The target is an acetyltransferase (GNAT) family protein from Paracoccus.

Target sequence: MIRLQPIGHKDRDRVNHIAVLPEQEPFCGSIAQHFDDPRPNFDFHVVLRDDQPVGFFKIDRDYRAEYPFALPDELGLRGVMIDRREQGKGTGKAAMAALLPYLSQQYPQASSVALTVNEVNPLARAVYLAAGFIDTGEMFHGGRISAQHIMRLALKG

Starting binder sequence: EFKFTKEEEVKVEDENKVKLDVPGLSKAQAMINVFVNQDGKKLIFSLDPKVYDVEDGEVTIFVDELGLKKGLTLRIRVLKDEDGNSELPIQYN

Structure prediction before any mutation:
């Protein structure tokens, strides 16, 4: 069963095996990049399947400081990774379907969570749509790869 | 820390650039966002410093570098870091 769980910087060895396909890495980064990022606003989370780490994501608690489209009290969903060996099994879909109740509990003050997804990555966009994210119809031009769709999921505060 | 300074609507009348006054701003202090509707699409820019200049509190944005047509109305938001030492975030998802 897919579960989501907070982890800390001391848990690096638990997730260090998680790697996406090489062509996916420019979109979401690597475990090393995320753990070596010194910014204090990122909370780390793990995706567990039967208690085994199979994915990783970050919650940006200060999303509005970096992204001009971010709403007040809005979290950023960043660094979403599903290990390449666990892809194609519905793992990403199940993890994203668990987000709303998980984030509402972990961040009771948050009103929503938002993300950007590169327009050249339509498969990821489809996963987020299936999980209940709404495509806002706005395009963000601040990334290095392409214009990005802005997507949003309402949470209970 | 970047703090809100000014938001202004500016029509693109020169195909190459738009200007606005932000007294007391230097380029090192600035973060500039542009909101625009072009061809029915809402576009949001976080500007790279290479596409604007700040001189004596006058901001010049090179809109041709952004692919924006003449005649659009831009909503330009300027934030200022009072210390001038904040780095713009490195972009990845």
């Amino acid at each position: 069963m897919i579960r989501l769980q907070p982890i800390g910087h001391k848990d690096r060895d638990r997730v260090n095996h998680i790697a996406v396909l090489p062509e996916q890495e420019p979109f979401c980064g690597s475990i090393a990049q995320h753990f070596d990022d010194p910014r204090p606003n990122f909370d780390f989370h793990v995706v567990l399947r039967d208690d085994q780490p199979v994915g990783f994501f970050k919650i940006d608690r200060d999303y509005r400081a970096e992204y001009p489209f971010a709403l007040p009290d809005e979290l950023g969903l960043r660094g979403v990774m599903i290990d390449r060996r666990e892809q194609g099994k519905g793992t990403g879909k199940a993890a994203m379907a668990a987000l709303l109740p998980y984030l509402s509990q972990q961040y009771p003050q948050a009103s929503s969570v938002a993300l950007t997804v590169n327009e050249v990555n339509p498969l990821a966009r489809a996963v987020y749509l299936a999980a209940g994210f709404i495509d806002t119809g706005e395009m963000f031009h601040g990334g290095r790869i392409s214009a990005q769709h802005i997507m949003r999921l309402a949470l209970k505060g | 820390e970047f703090k809100f300074t000014k938001e202004e609507e500016v029509k693109v009348e020169d195909e190459n650039k738009v200007k606005l006054d932000v007294p007391g701003l230097s380029k090192a202090q600035a973060m500039i966002n542009v909101f625009v509707n072009q061809d029915g699409k809402k576009l949001i820019f976080s500007l790279d410093p290479k596409v604007y200049d700040v001189e004596d509190g006058e901001v010049t944005i090179f809109v041709d570098e952004l692919g924006l047509k003449k005649g659009l109305t831009l909503r330009i938001r300027v934030l200022k870091d009072e210390d001038g030492n904040s780095e713009l975030p490195i972009q990845y998802n």

All structures and changes in binding described here are computed predictions, with no measurement to confirm them.

## Variant 1: K42L and I44R

Binder Lys42 lies against target Glu138, and binder Ile44 against target Pro68, Glu138 and Phe140. Their strand forms backbone hydrogen bonds with target Met139 and His141. With K42L and I44R, the variant ranks far worse than its parent, the starting design. No reliable complex is predicted. Arginine's charge may be unwelcome between the proline and phenylalanine rings, though K42L could also contribute.

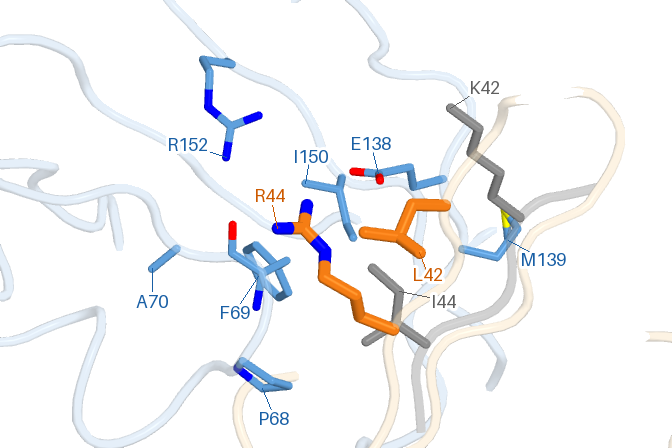
I44R and K42L overlaid on the parent's pose near target Pro68, Glu138 and Met139, with old side chains gray, new ones orange and target residues blue. Throughout, dashed lines are the polar contacts of just the one model drawn; the description keeps to bonds found in a majority of the models.

## Variant 2: I44V and R77M

I44V shortens the same isoleucine, while R77M replaces a binder arginine that grazes target Pro68. Computed binding falls sharply, and the binder's placement becomes uncertain. Valine may be too small to fill the space between target Pro68 and Phe140, but its effect cannot be separated from that of R77M.

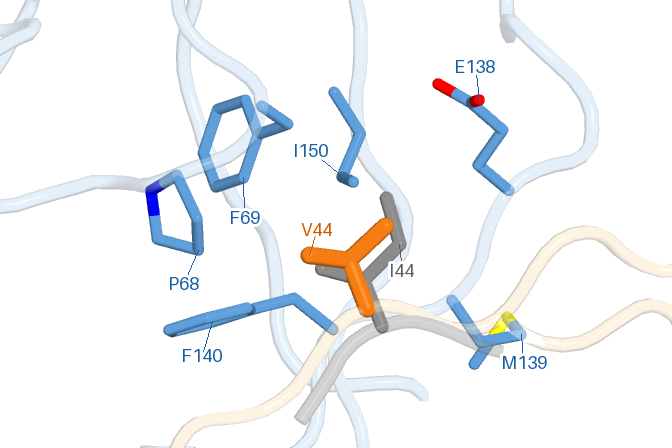
I44V overlaid on the parent's pose near target Pro68, Glu138 and Phe140.

## Variant 3: N33W and N93Q

Binder Asn33 rests on target Pro68, and binder Asn93 hydrogen-bonds to target Gln148. Together, N33W and N93Q are predicted to be very damaging, leaving no dependable binding mode. Tryptophan might crowd the proline, or the longer glutamine might misplace the hydrogen-bonding amide.

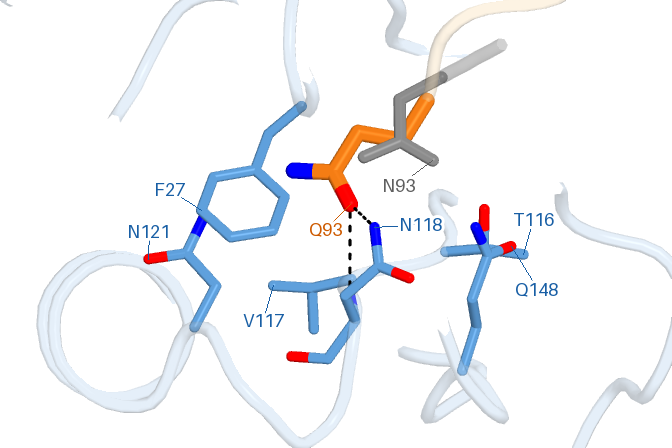
N93Q with target Phe27, Asn118 and Gln148.

## Variant 4: F35I and I90M

F35I removes a binder ring that lies against target Pro68, and I90M alters a loop residue that brushes target Arg39. The modelled interaction gets much weaker, with no trustworthy contacts to inspect. Aromatic faces pack well against proline, so losing Phe35 is a plausible cause.

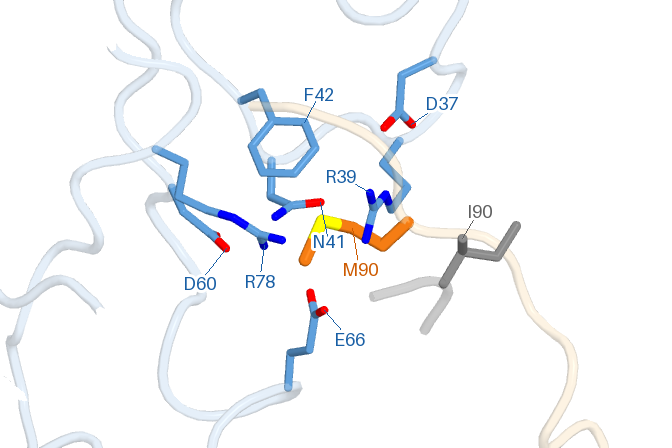
I90M overlaid on the parent's pose near target Arg39 and Arg78.

## Variant 5: L43F and Q91E

Binder Leu43 contacts target Met139, and binder Gln91 contacts target Gly143. L43F with Q91E greatly reduces predicted binding, and the complex is no longer well defined. A rigid ring may fit the methionine less well than leucine does, or the new negative charge may be unfavorable near target Glu66.

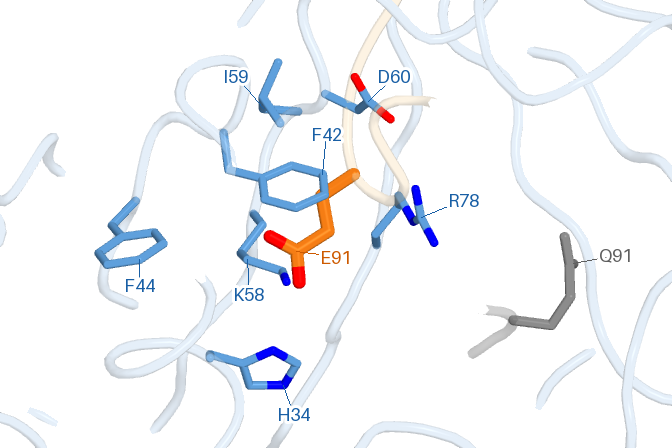
Q91E overlaid on the parent's pose near target Lys58, Asp60 and Arg78.

## Variant 6: I44N and Q91V

I44N puts an amide where isoleucine meets target Pro68 and Phe140, while Q91V shortens the binder side chain beside target Gly143. The variant ranks far worse and cannot be placed reliably. Burying a polar group between nonpolar rings is probably costly, although Q91V may share the blame.

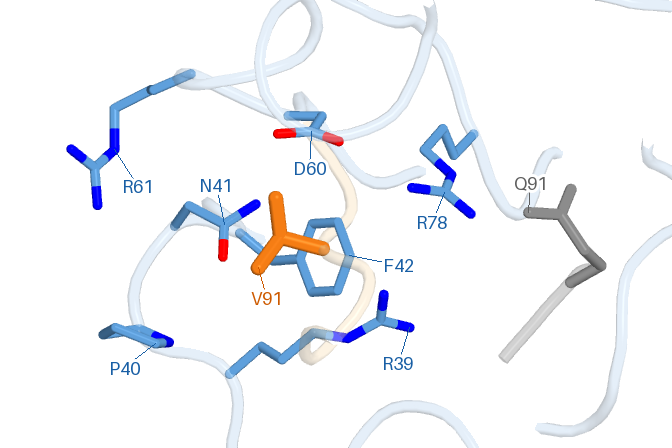
Q91V overlaid on the parent's pose near target Arg39, Asp60 and Arg78.

## Variant 7: K50E and Q91Y

K50E reverses the charge of a binder loop residue with no lasting target contact, and Q91Y replaces the glutamine against target Gly143. Predicted binding is improved, and this variant becomes the parent.

Tyr91 packs against target Glu66, Tyr67, Phe140 and Gly142 and hydrogen-bonds to the Glu66 backbone. Binder Arg77 also gains a hydrogen bond to the backbone of target Pro68. Tyrosine, with its broad ring and polar tip, appears to bridge two target segments. This probably explains the gain, though neither mutation is tried alone.

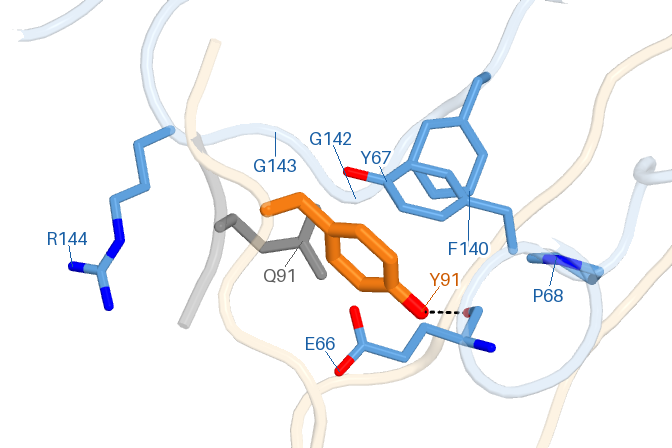
Q91Y with target Glu66, Tyr67, Phe140 and Gly142.

## Variant 8: S46H and N93T

Binder Ser46 touches target Phe140 and pairs through its backbone with target His141. In the new parent, Asn93 only skims the target around Arg78 and Gln148. S46H and N93T send computed binding steeply down, and no convincing complex emerges. Histidine may be too bulky to let the strands pair, but N93T remains a possible cause.

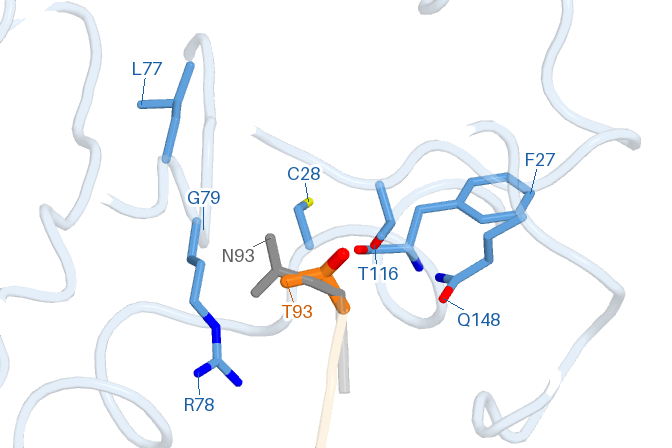
N93T overlaid on the parent's pose near target Phe27, Arg78 and Gln148.

## Variant 9: I44Y and N93V

I44Y enlarges the binder side chain against target Pro68 and Phe140, and N93V replaces the lightly engaged terminal asparagine. The pair is predicted to be severely damaging, with the binding geometry left uncertain. Charged, smaller, polar and aromatic replacements of Ile44 all accompany large losses, suggesting a need for its particular nonpolar shape, although each comes with a second mutation.

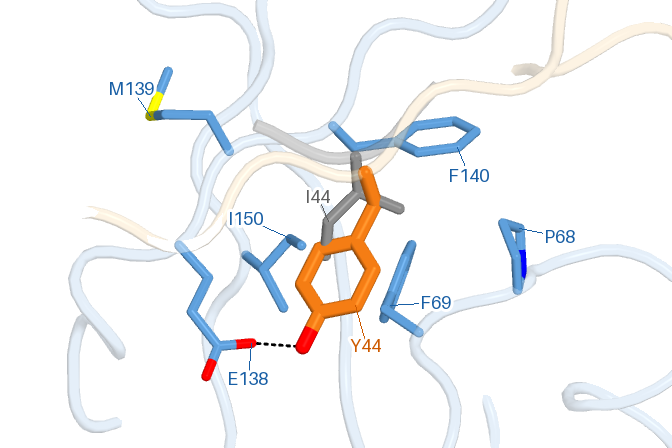
I44Y with target Pro68, Glu138 and Phe140.

## Variant 10: F35K and F45Y

F35K swaps the binder ring on target Pro68 for a charged chain, while F45Y adds a hydroxyl to the ring on target His141. This variant ranks far below the parent and has no reliable bound arrangement. Lysine probably covers the proline poorly. Whether F45Y alone would be tolerated is unknown.

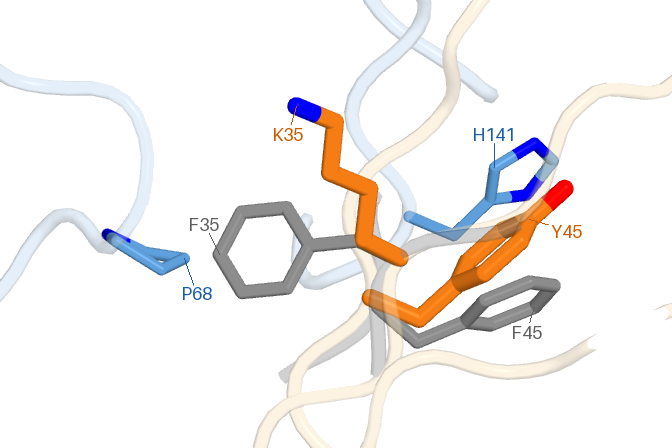
F45Y and F35K overlaid on the parent's pose near target His141 and Pro68.

## Variant 11: N37E and N93I

N37E changes a binder strand residue without persistent target contact, and N93I makes the loosely held terminal residue hydrophobic. The modelled interaction gets stronger, so both mutations are carried forward.

Glu37 still makes no steady contact, while the Ile93 backbone hydrogen-bonds to target Arg78. Isoleucine may help by repositioning the tail. The contacts do not reveal which mutation matters, and the loss with the similar N93V may have come from its partner, I44Y.

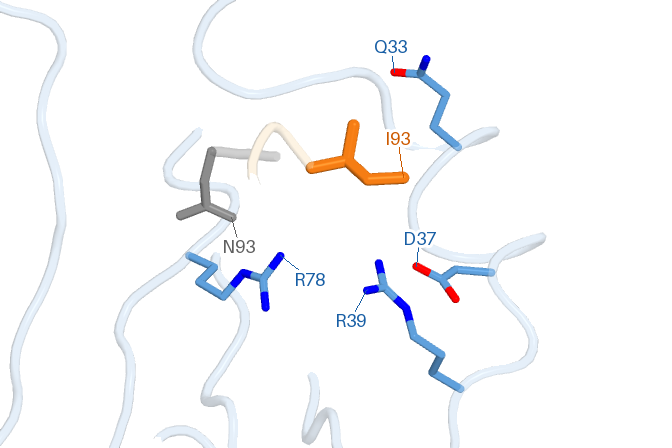
N93I near target Gln33, Asp37 and Arg78, with the old binder overlaid on the new pose.

## Variant 12: F45S

F45S removes the binder ring that lies against target His141. Predicted binding is greatly reduced, and the binder finds no well-supported position. Here the loss belongs to a single mutation. Serine probably cannot replace the ring's packing against histidine, or any support it gives the binder's own fold.

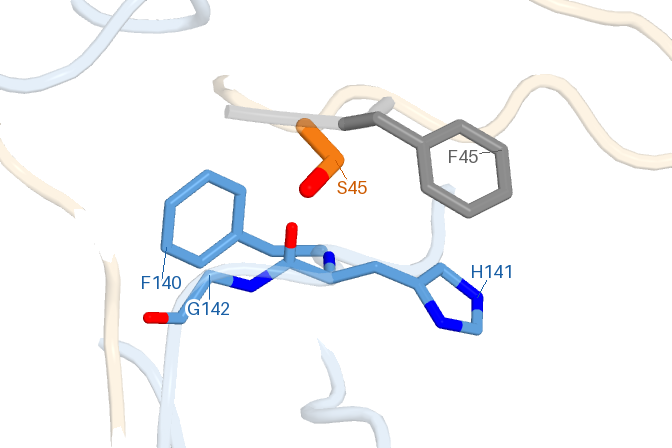
F45S overlaid on the parent's pose near target Phe140, His141 and Gly142.

## Variant 13: F35Y

F35Y adds just a hydroxyl to the binder ring on target Pro68. Computed binding drops heavily, and no credible complex remains. Aromatic character alone is evidently insufficient. As with isoleucine and lysine here, the result fits a snug site that prefers a flat, wholly nonpolar ring.

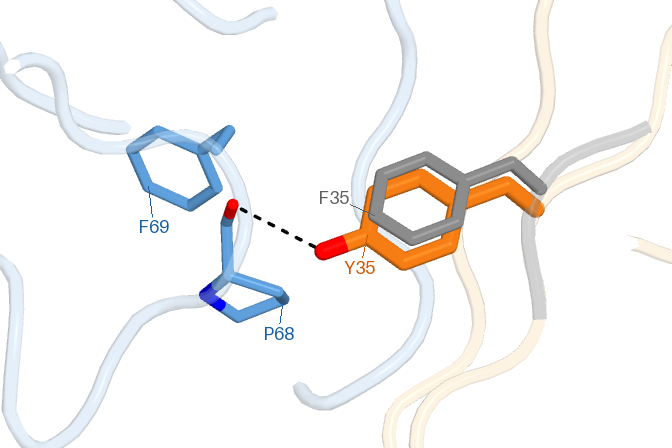
F35Y with target Pro68 and Phe69.

## Variant 14: T5Y

T5Y replaces a threonine in the binder's first strand that has no stable contact with the target. The variant ranks far better and becomes the parent.

Tyr5 makes no stable target contact either, and the hydrogen bonds from binder Arg77 to target Pro68 and from binder Ile93 to target Arg78 disappear. The contacts at position 5 do not explain the gain, which may be an indirect effect on the binder's conformation.

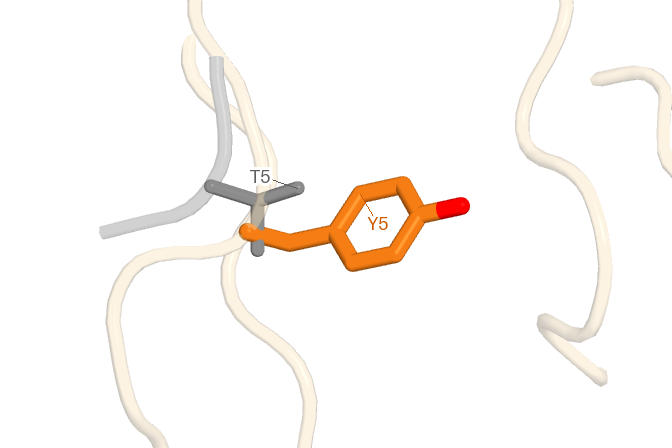
T5Y, with no target residue close enough to be drawn.

## Variant 15: N33I and F35Y

N33I and F35Y alter neighboring binder side chains that both rest on target Pro68. The modelled interaction becomes far weaker, and its geometry is unresolved. F35Y was predicted to be damaging alone and may account for the loss, which N33I does not rescue.

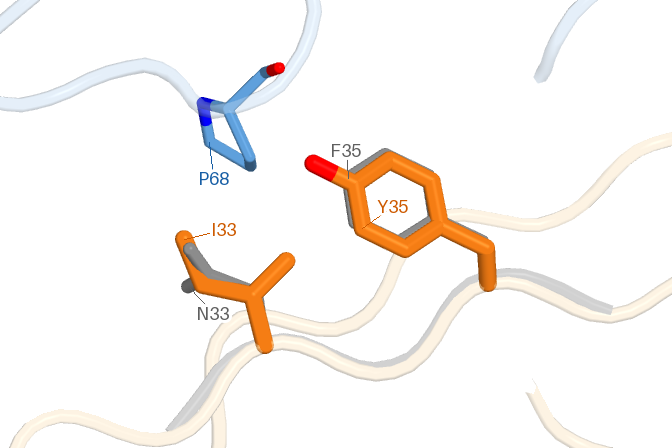
N33I and F35Y overlaid on the parent's pose beside target Pro68.

## The resulting design

Variant 14 is the best overall and ranks far better than the start. It carries T5Y, N37E, K50E, Q91Y and N93I.

Final binder sequence: EFKFYKEEEVKVEDENKVKLDVPGLSKAQAMINVFVEQDGKKLIFSLDPEVYDVEDGEVTIFVDELGLKKGLTLRIRVLKDEDGNSELPIYYI

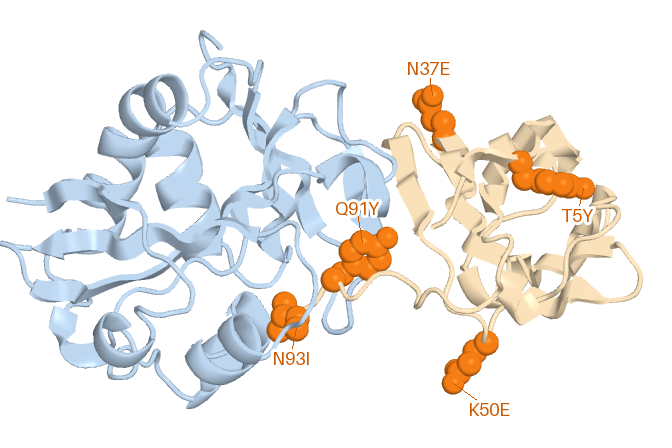
The whole final complex, with the target pale blue, the binder pale orange and side chains that differ from the start as orange spheres.

The predictions favor a binder strand whose backbone, at positions 42, 44 and 46, pairs with target Met139 and His141. Around it, they favor closely fitting nonpolar side chains: binder Phe35 on target Pro68, Ile44 between target Pro68 and Phe140, and Phe45 on target His141. Single mutations support both phenylalanines, whereas the case for Ile44 rests on paired changes.

In the binder's tail, the favored design has Tyr91 bridging target Glu66 and Phe140. Ile93 packs against target Gln33 and Asp37, and the tail's backbone hydrogen-bonds to target Arg39, Lys58 and Arg78. Tyrosine is also favored at binder position 5, for reasons that remain unclear.

The predictions argue most directly against a hydroxyl on Phe35 or a small polar residue in place of Phe45. Less conclusively, they disfavor changing the size or polarity of Ile44 and adding bulk at binder positions 33, 43 and 46.